The target was the bacterial molecular chaperone DnaJ.

Target sequence: MSEAKIAQFLALKEAHPQSEMPRWTLATTYAELGRHDEAIAEFQALISMKPDYCVAYLHMGSSLLEADRPEDAIEVLEQARQLAIDQSHTAPRQEAEMLLEQAREELE

Starting binder: MSKEEIIRSLKEILDALDELQVAVVKLAAENEKNPRARKFFRTVYSILTKLEEFVEILLEIVESAD

Predicted complex (target, then binder):
Amino acid sequence: MSEAKIAQFLALKEAHPQSEMPRWTLATTYAELGRHDEAIAEFQALISMKPDYCVAYLHMGSSLLEADRPEDAIEVLEQARQLAIDQSHTAPRQEAEMLLEQAREELE
Amino acid sequence: MSKEEIIRSLKEILDALDELQVAVVKLAAENEKNPRARKFFRTVYSILTKLEEFVEILLEIVESAD
């Protein structure tokens, strides 16, 4: 069950605070459950640990949009887009561009 | 095999996949300083996640069947 899994990932995060894996699994699990504020916090921690982690910016931006924070989402998604370009990752670039369009429409 | 038995079996598979995911995350964290281990366990975790998605789709199909 999702809550039991979250509790175990939290314990692993506490036991291994310098490991990105427990934070990644928490962040993605929170996002899948619609707990976007918690997901955003974990993605932010991941970005602090690994500033070139394109996928973390992309997922954080997606959660920011779901949390009705399009201005913050644009800031993060522009970074995801630039990292995807720098790293030659076509699919994440296309997704970032799609989410940026969505975010800009929400501000109108 | 009844619809209820199929649903129960699929849920047991999801529980087993959850246990495997937790074990993989633990192994990844215990081997944080080994780049090959981190890549291996992240790959295994990704595979387990896709299997969970597949089993969830099967569960939805069975639950909606008459």

The structures and effects described here were predicted by computation and have not been verified by experiment.

The first step made two edits in the binder's first helix, V25→Y and K26→Y. V25 had nestled among the target's F9, L12, M21, P22 and T25, while K26 lay against the target's L12. The result was a large predicted loss, and the starting design remained the parent, the best design so far. The variant could not be placed reliably on the target. A tyrosine ring was probably too big for the hollow that valine had filled, although K26→Y may have contributed.

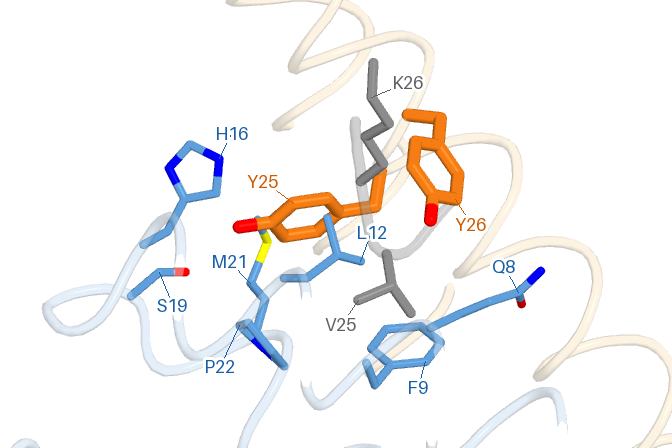
V25→Y and K26→Y near the target's F9, L12, M21 and P22, with old side chains in gray, new ones in orange and target residues in blue. In every panel, a dashed line is a polar contact in that particular model; the text follows the consensus of the predictions, so the two can differ.

Step 2 combined V24→A, at a position with no lasting target contact, with V25→T in the same hollow. Predicted affinity increased, and both edits were carried forward. A24 stayed clear of the target, the threonine kept all of valine's neighbors, and the binder's R42 gained a contact with the target's M21. Threonine has nearly the branched shape of valine, so it could plausibly preserve the fit while adding a hydroxyl. The gain could not be assigned to either edit alone.

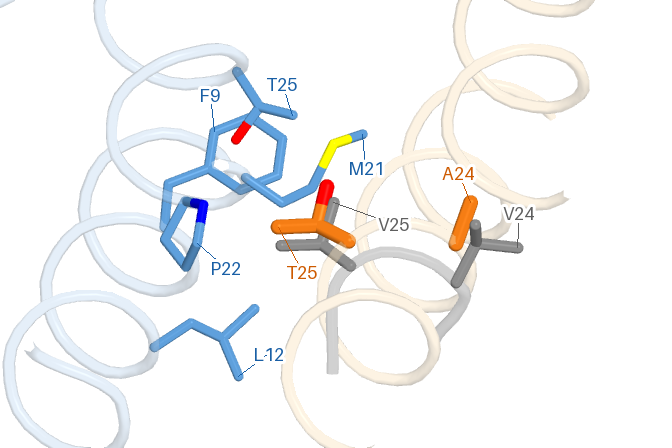
V25→T and V24→A, with the target's F9, L12, M21, P22 and T25.

Step 3 introduced D15→E in the first helix and R42→F, T49→V and E53→R in the second. D15 had rested against the target's M1. R42 had formed a salt bridge with the target's E20, touched M21 and hydrogen-bonded to Y53. T49 had only grazed the target's E32, and E53 had no regular partner.

The variant came out ahead in the prediction and became the parent. F42 gave up the polar bonds and lay against the target's M21 and W24, and the binder's Y45 now reached W24 too. E15 kept the contact with M1, V49 stood clear, and R53 brushed the target's E32. Covering the tryptophan with aromatic rings and bringing a positive charge toward a glutamate may both have helped, but the edits were not tested separately.

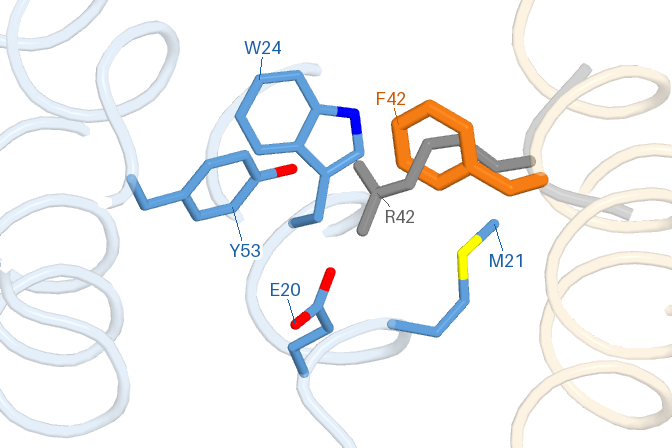
R42→F beside the target's E20, M21, W24 and Y53.

In step 4 the edits were E32→H, in the binder's loop, and P35→E, in its second helix. The loop glutamate had touched and hydrogen-bonded to the target's S19, whereas P35 had no steady contact. Predicted affinity was essentially unchanged, so the parent was kept. H32 still touched S19 without the hydrogen bond, E35 found no partner, and the binder's R38 formed a salt bridge with the target's E20. Either the bond to S19 was worth little or the new bridge offset its loss.

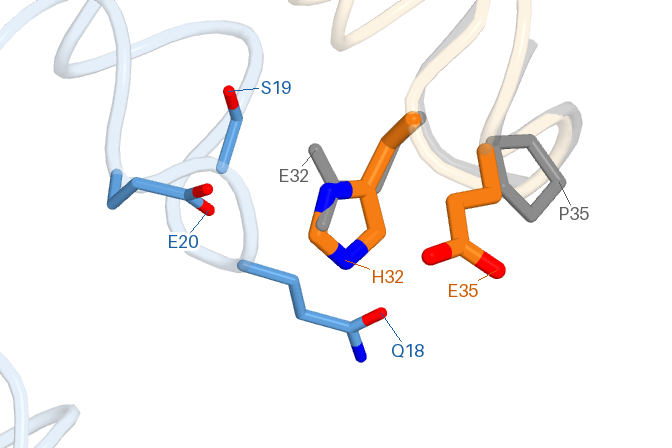
E32→H and P35→E, with the target's Q18, S19 and E20.

Step 5 made the edits Q21→R, T25→N, E32→G and E52→P. The binder's Q21 and E52 had held the target's K5 by a hydrogen bond and a salt bridge, respectively. Its T25 had filled the hollow, and its E32 had bonded to the target's S19. Together the edits were predicted to weaken binding severely, and they were dropped. No dependable binding arrangement emerged, and there were several possible causes. Arginine brought a positive charge toward K5, proline removed a salt bridge and tends to break helices, and asparagine lacked the branching close to the backbone that valine and threonine share.

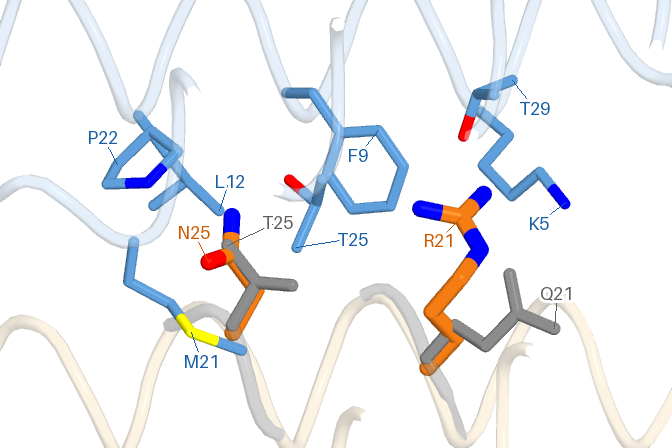
T25→N and Q21→R laid onto the parent's pose, with the target's K5, F9, L12, M21, P22 and T25.

Step 6 paired A29→G with R53→A. In the first helix, A29 had fitted against the target's H16 and P22, while R53 had lightly touched the target's E32. This design fell far behind the parent in the prediction. Neither new residue held a target contact, and the binder shifted. Its Q21 left the target's K5 for F9 and T25, and its own T25 moved away from those two residues toward H16. The alanine methyl may have helped to seat the helix, though the loss of the arginine could also have mattered.

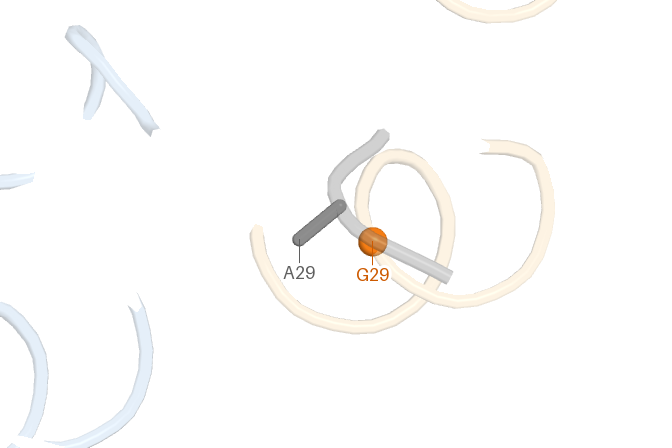
A29→G, with the old binder laid onto the new pose and no target residue near enough to draw.

Step 7 tried A29→H, again at the position facing the target's H16 and P22, together with F41→Y, where the phenylalanine had skimmed the target's M21. The variant was a much poorer predicted binder and was discarded. Its position on the target was too uncertain to yield contacts. A histidine ring probably crowded a space suited to a methyl group, but an effect of the added hydroxyl at position 41 could not be excluded.

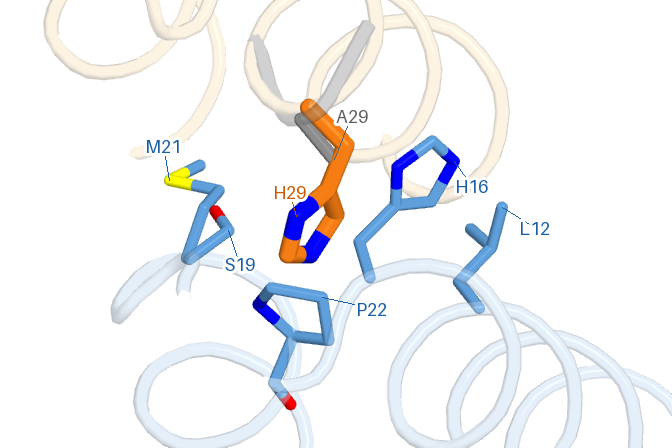
A29→H laid onto the parent's pose, among the target's L12, H16, S19, M21 and P22.

The edits in step 8 were E15→F and F42→I. E15 had lain against the target's M1, and F42 against its M21 and W24. Predicted affinity decreased sharply, and the parent stood. F15 only grazed M1, while I42 kept M21 but no longer reached W24. Although isoleucine is hydrophobic, it is shorter than phenylalanine and has no flat face to offer a tryptophan, which may explain part of the loss.

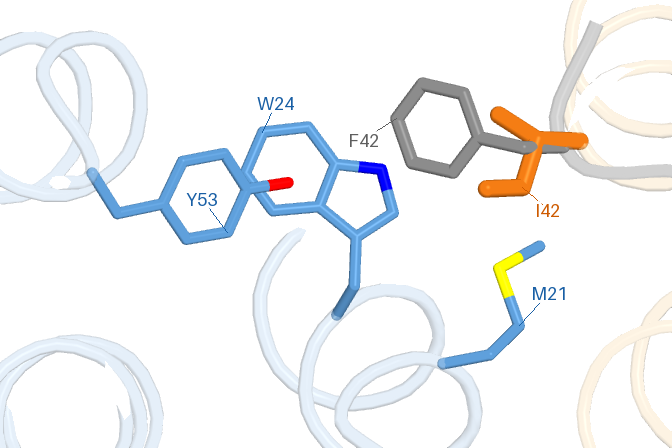
F42→I with the target's M21, W24 and Y53.

Step 9 combined A28→G in the first helix with E56→K in the second. A28 had pressed against the target's M21, and E56 had sat close to a like charge, the target's E32. The pair gave a predicted gain and was carried forward. G28 touched M21 only lightly, and K56 had no steady partner. Elsewhere, the binder's Q21 settled against the target's K5, and the binder's T25 gained a hydrogen bond to the target's T25, though the binder's E32 now lay near the target's acidic E20. Relief of the repulsion at position 56 was a plausible cause, as was closer seating of the helix once the methyl was gone.

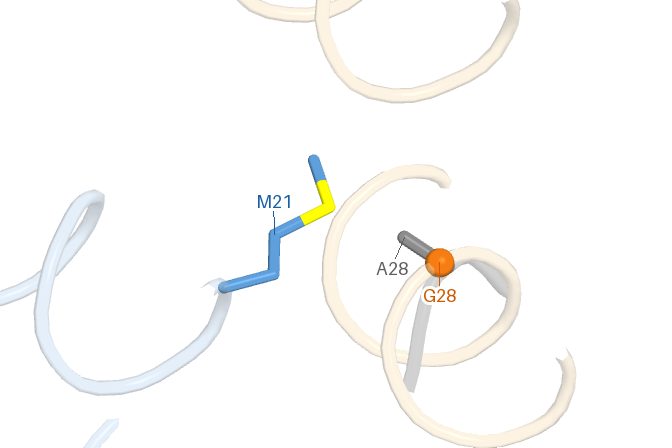
A28→G next to the target's M21.

Step 10 made L58→V in the second helix and D66→N at the binder's C-terminus, where neither residue had a lasting target contact. The variant came out level with the parent in the prediction and was not adopted. The new residues also stayed off the interface. The hydrogen bond between the two T25 residues disappeared, as did a salt bridge that the parent made between its R38 and the target's E20, suggesting that neither was essential.

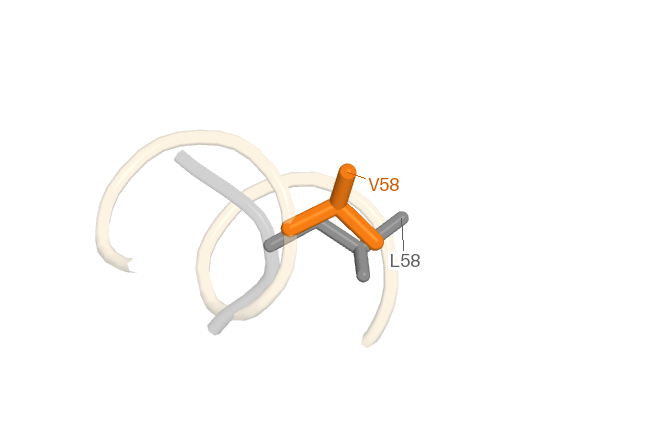
L58→V, with no target residue close enough to be drawn.

Step 11 introduced E32→Y and Y45→W. The binder's E32 had bonded to the target's S19 while lying near E20. Y45, in the second helix, had covered the target's M21, W24 and T25 and hydrogen-bonded to T28 and the backbone of T25. These edits were predicted to weaken binding and were set aside. Y32 touched the target's Q18 and S19, and W45 lay against M21, W24, T25 and T28, but neither retained its predecessor's hydrogen bonds. The bond between the two threonines was also lost. Since step 4 had given up the S19 bond at no net cost, the missing hydroxyl of Y45 was the likelier cause.

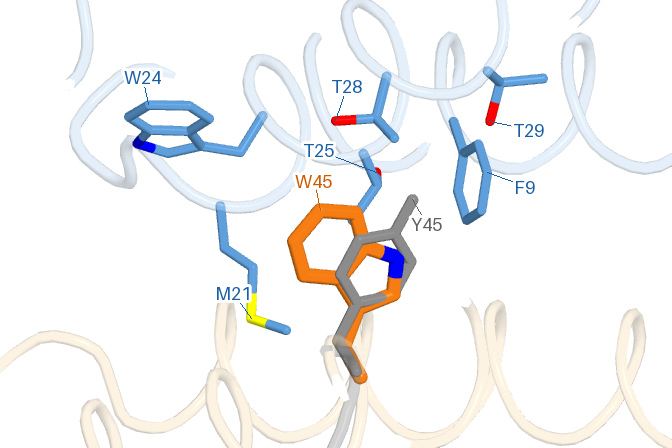
Y45→W with the target's M21, W24, T25 and T28.

In step 12, T25→F replaced the binder's threonine in the hollow, and E52→Y replaced its salt-bridge partner for the target's K5. A large predicted loss followed, leaving the parent in place. The complex could not be modelled with confidence. As in step 1, an aromatic ring at position 25 was probably too bulky, and here a favorable charge pair had been removed as well.

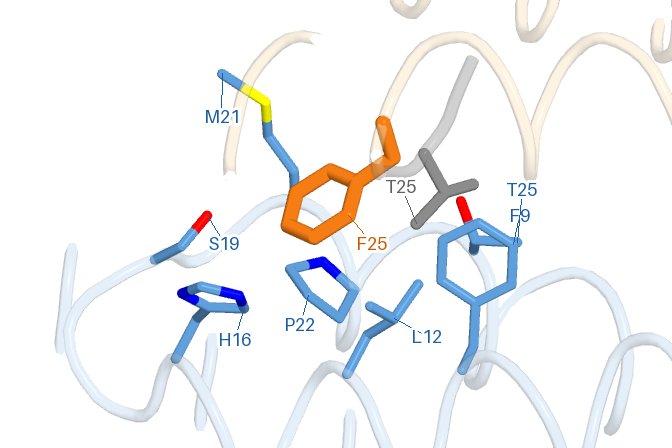
T25→F laid onto the parent's pose, amid the target's F9, L12, M21, P22 and T25.

Step 13 combined F54→A with L58→V, both at second-helix positions without steady target contacts. Predicted affinity hardly moved, and the parent was retained. Neither replacement engaged the target. The binder's E15 regained contact with the target's M1, and the hydrogen bond between the threonines again lapsed. These positions seemed to matter little for recognition, although trimming large hydrophobic residues can destabilize a small protein.

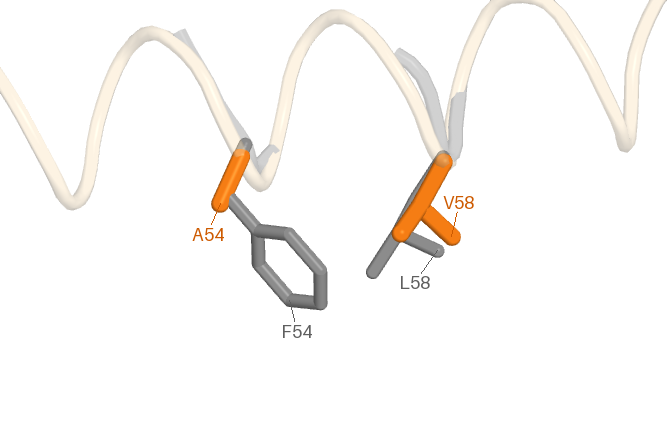
F54→A and L58→V, with no target residue within drawing range.

Step 14 tested K26→F and E32→K. K26 had leaned on the target's L12, and the binder's E32 had bonded to the target's S19, close to the negative charge of E20. The variant was a poorer predicted binder and was not kept. F26 still met L12, while K32 touched the target's Q18 and S19 without a hydrogen bond. Reversing the charge removed a repulsion but produced no salt bridge to E20. The contacts did not clearly explain the loss.

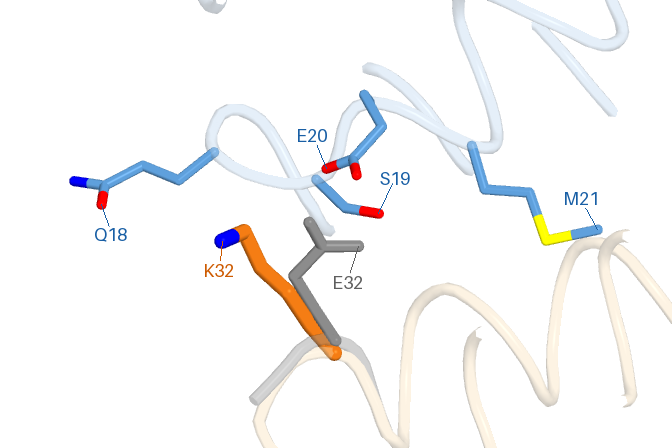
E32→K near the target's Q18, S19, E20 and M21.

Step 15 made A24→K and K26→I. In this parent A24 just brushed the target's M21, and K26 lay against its L12. The design came out far behind in the prediction and was dropped. I26 kept the L12 contact, K24 reached the target's M21 and hydrogen-bonded to its T25, and the binder's K56 paired with the target's E32. However, the binder's Q21 lost its hold on K5, its F41 left M21, and its E52 came near the target's like-charged E32. The long lysine may have made its new contacts by disturbing more valuable ones.

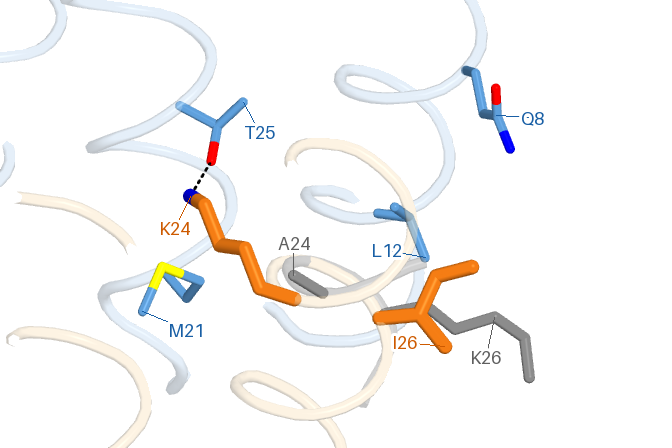
A24→K and K26→I, with the target's Q8, L12, M21 and T25.

Step 16 edited two aromatic residues of the second helix, F42→Y and Y45→T. F42 had rested on the target's W24, and Y45 had spanned the target's M21, W24 and T25 with hydrogen bonds to T28 and the T25 backbone. Predicted affinity decreased greatly, so neither edit was kept. Y42 touched the target's M21, W24 and Y53 and hydrogen-bonded to E20, but T45 reached only M21. Threonine was probably too short to replace either the ring or the distant hydroxyl of tyrosine, and any benefit from Y42 would have been masked.

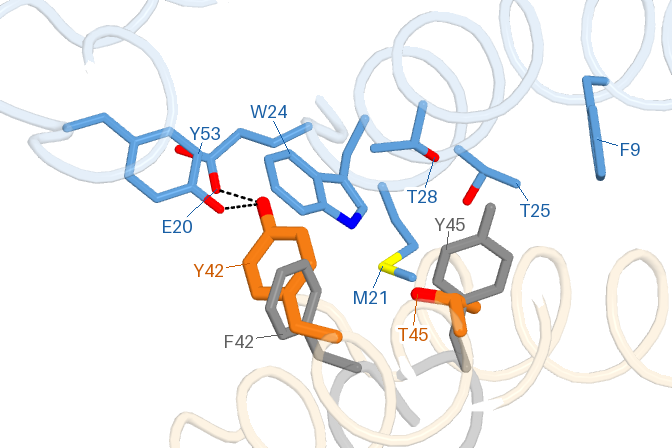
Y45→T and F42→Y, with the target's E20, M21, W24, T25, T28 and Y53.

Step 17 brought together A24→L, A29→V, E30→D and R53→E. A24 and E30 had grazed the target's M21 and H16, respectively, A29 had fitted against H16 and P22, and R53 had by now formed a salt bridge with the target's E32. The outcome was a predicted loss, and the parent stayed. L24 and V29 kept the same neighbors as the alanines, D30 lost touch with H16, and E53 only brushed the target's E32. The hydrogen bond between the threonines vanished, while the binder's V22, R38 and Y45 gained contacts with the target's K5, Y53 and T28, respectively. Trading a salt bridge for a like charge probably hurt, and valine may have been a tight fit at position 29.

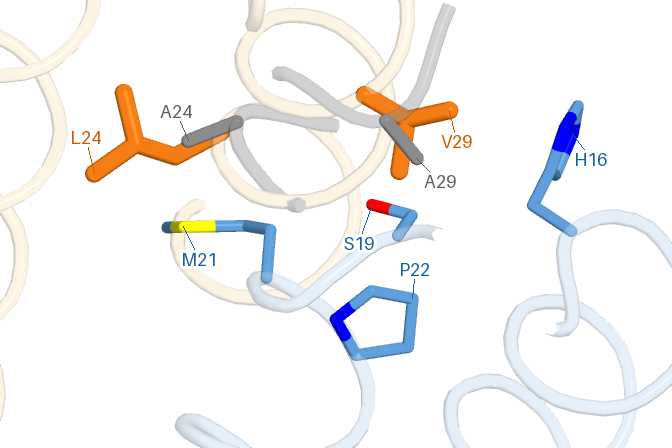
A29→V and A24→L, with the target's H16, S19, M21 and P22.

The best design overall was the one from step 9, a far better predicted binder than the start, with a confidently modelled interface. It carried D15→E, V24→A, V25→T, A28→G, R42→F, T49→V, E53→R and E56→K.

Final binder: MSKEEIIRSLKEILEALDELQVAATKLGAENEKNPRARKFFFTVYSILVKLERFVKILLEIVESAD

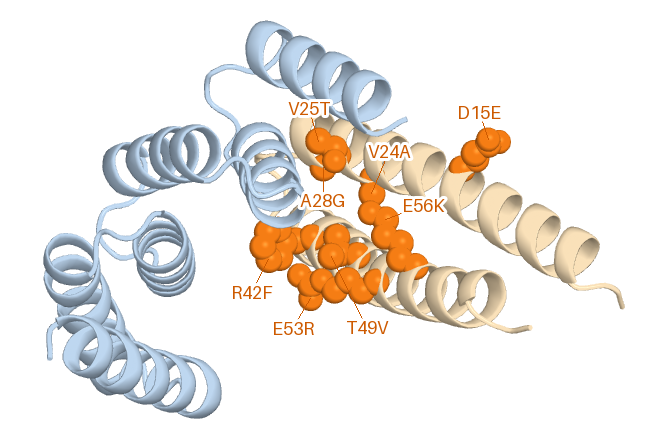
The final complex, with the target in pale blue, the binder in pale orange and the side chains that differ from the start as orange spheres.

Because every step combined edits, the preferences at individual positions remained inferences. On the binder's first helix, the predictions favored a small branched residue, threonine or valine, at position 25, in the hollow formed by the target's F9, L12, M21, P22 and T25. They also favored alanine at 29 against the target's H16 and P22, and small residues at 24 and 28. The binder's V22 and K26 extended this surface over the target's Q8, F9 and L12.

On the second helix, the predictions favored aromatic side chains: F41 against the target's M21, F42 against W24, and Y45 covering both while its hydroxyl remained available for hydrogen bonds near T25 and T28. Around this center they favored complementary polar groups, with the binder's D18, Q21 and E52 holding the target's K5, and basic residues at 53 and 56 in place of acids near the target's E32. Loop position 32 accepted histidine as well as glutamate, and positions 54, 58 and 66 tolerated the edits tried.

The predictions argued against rings or asparagine at binder position 25, glycine or larger residues at 29, long side chains at 24, short ones at 42 and 45, and edits that removed the partners of the target's K5.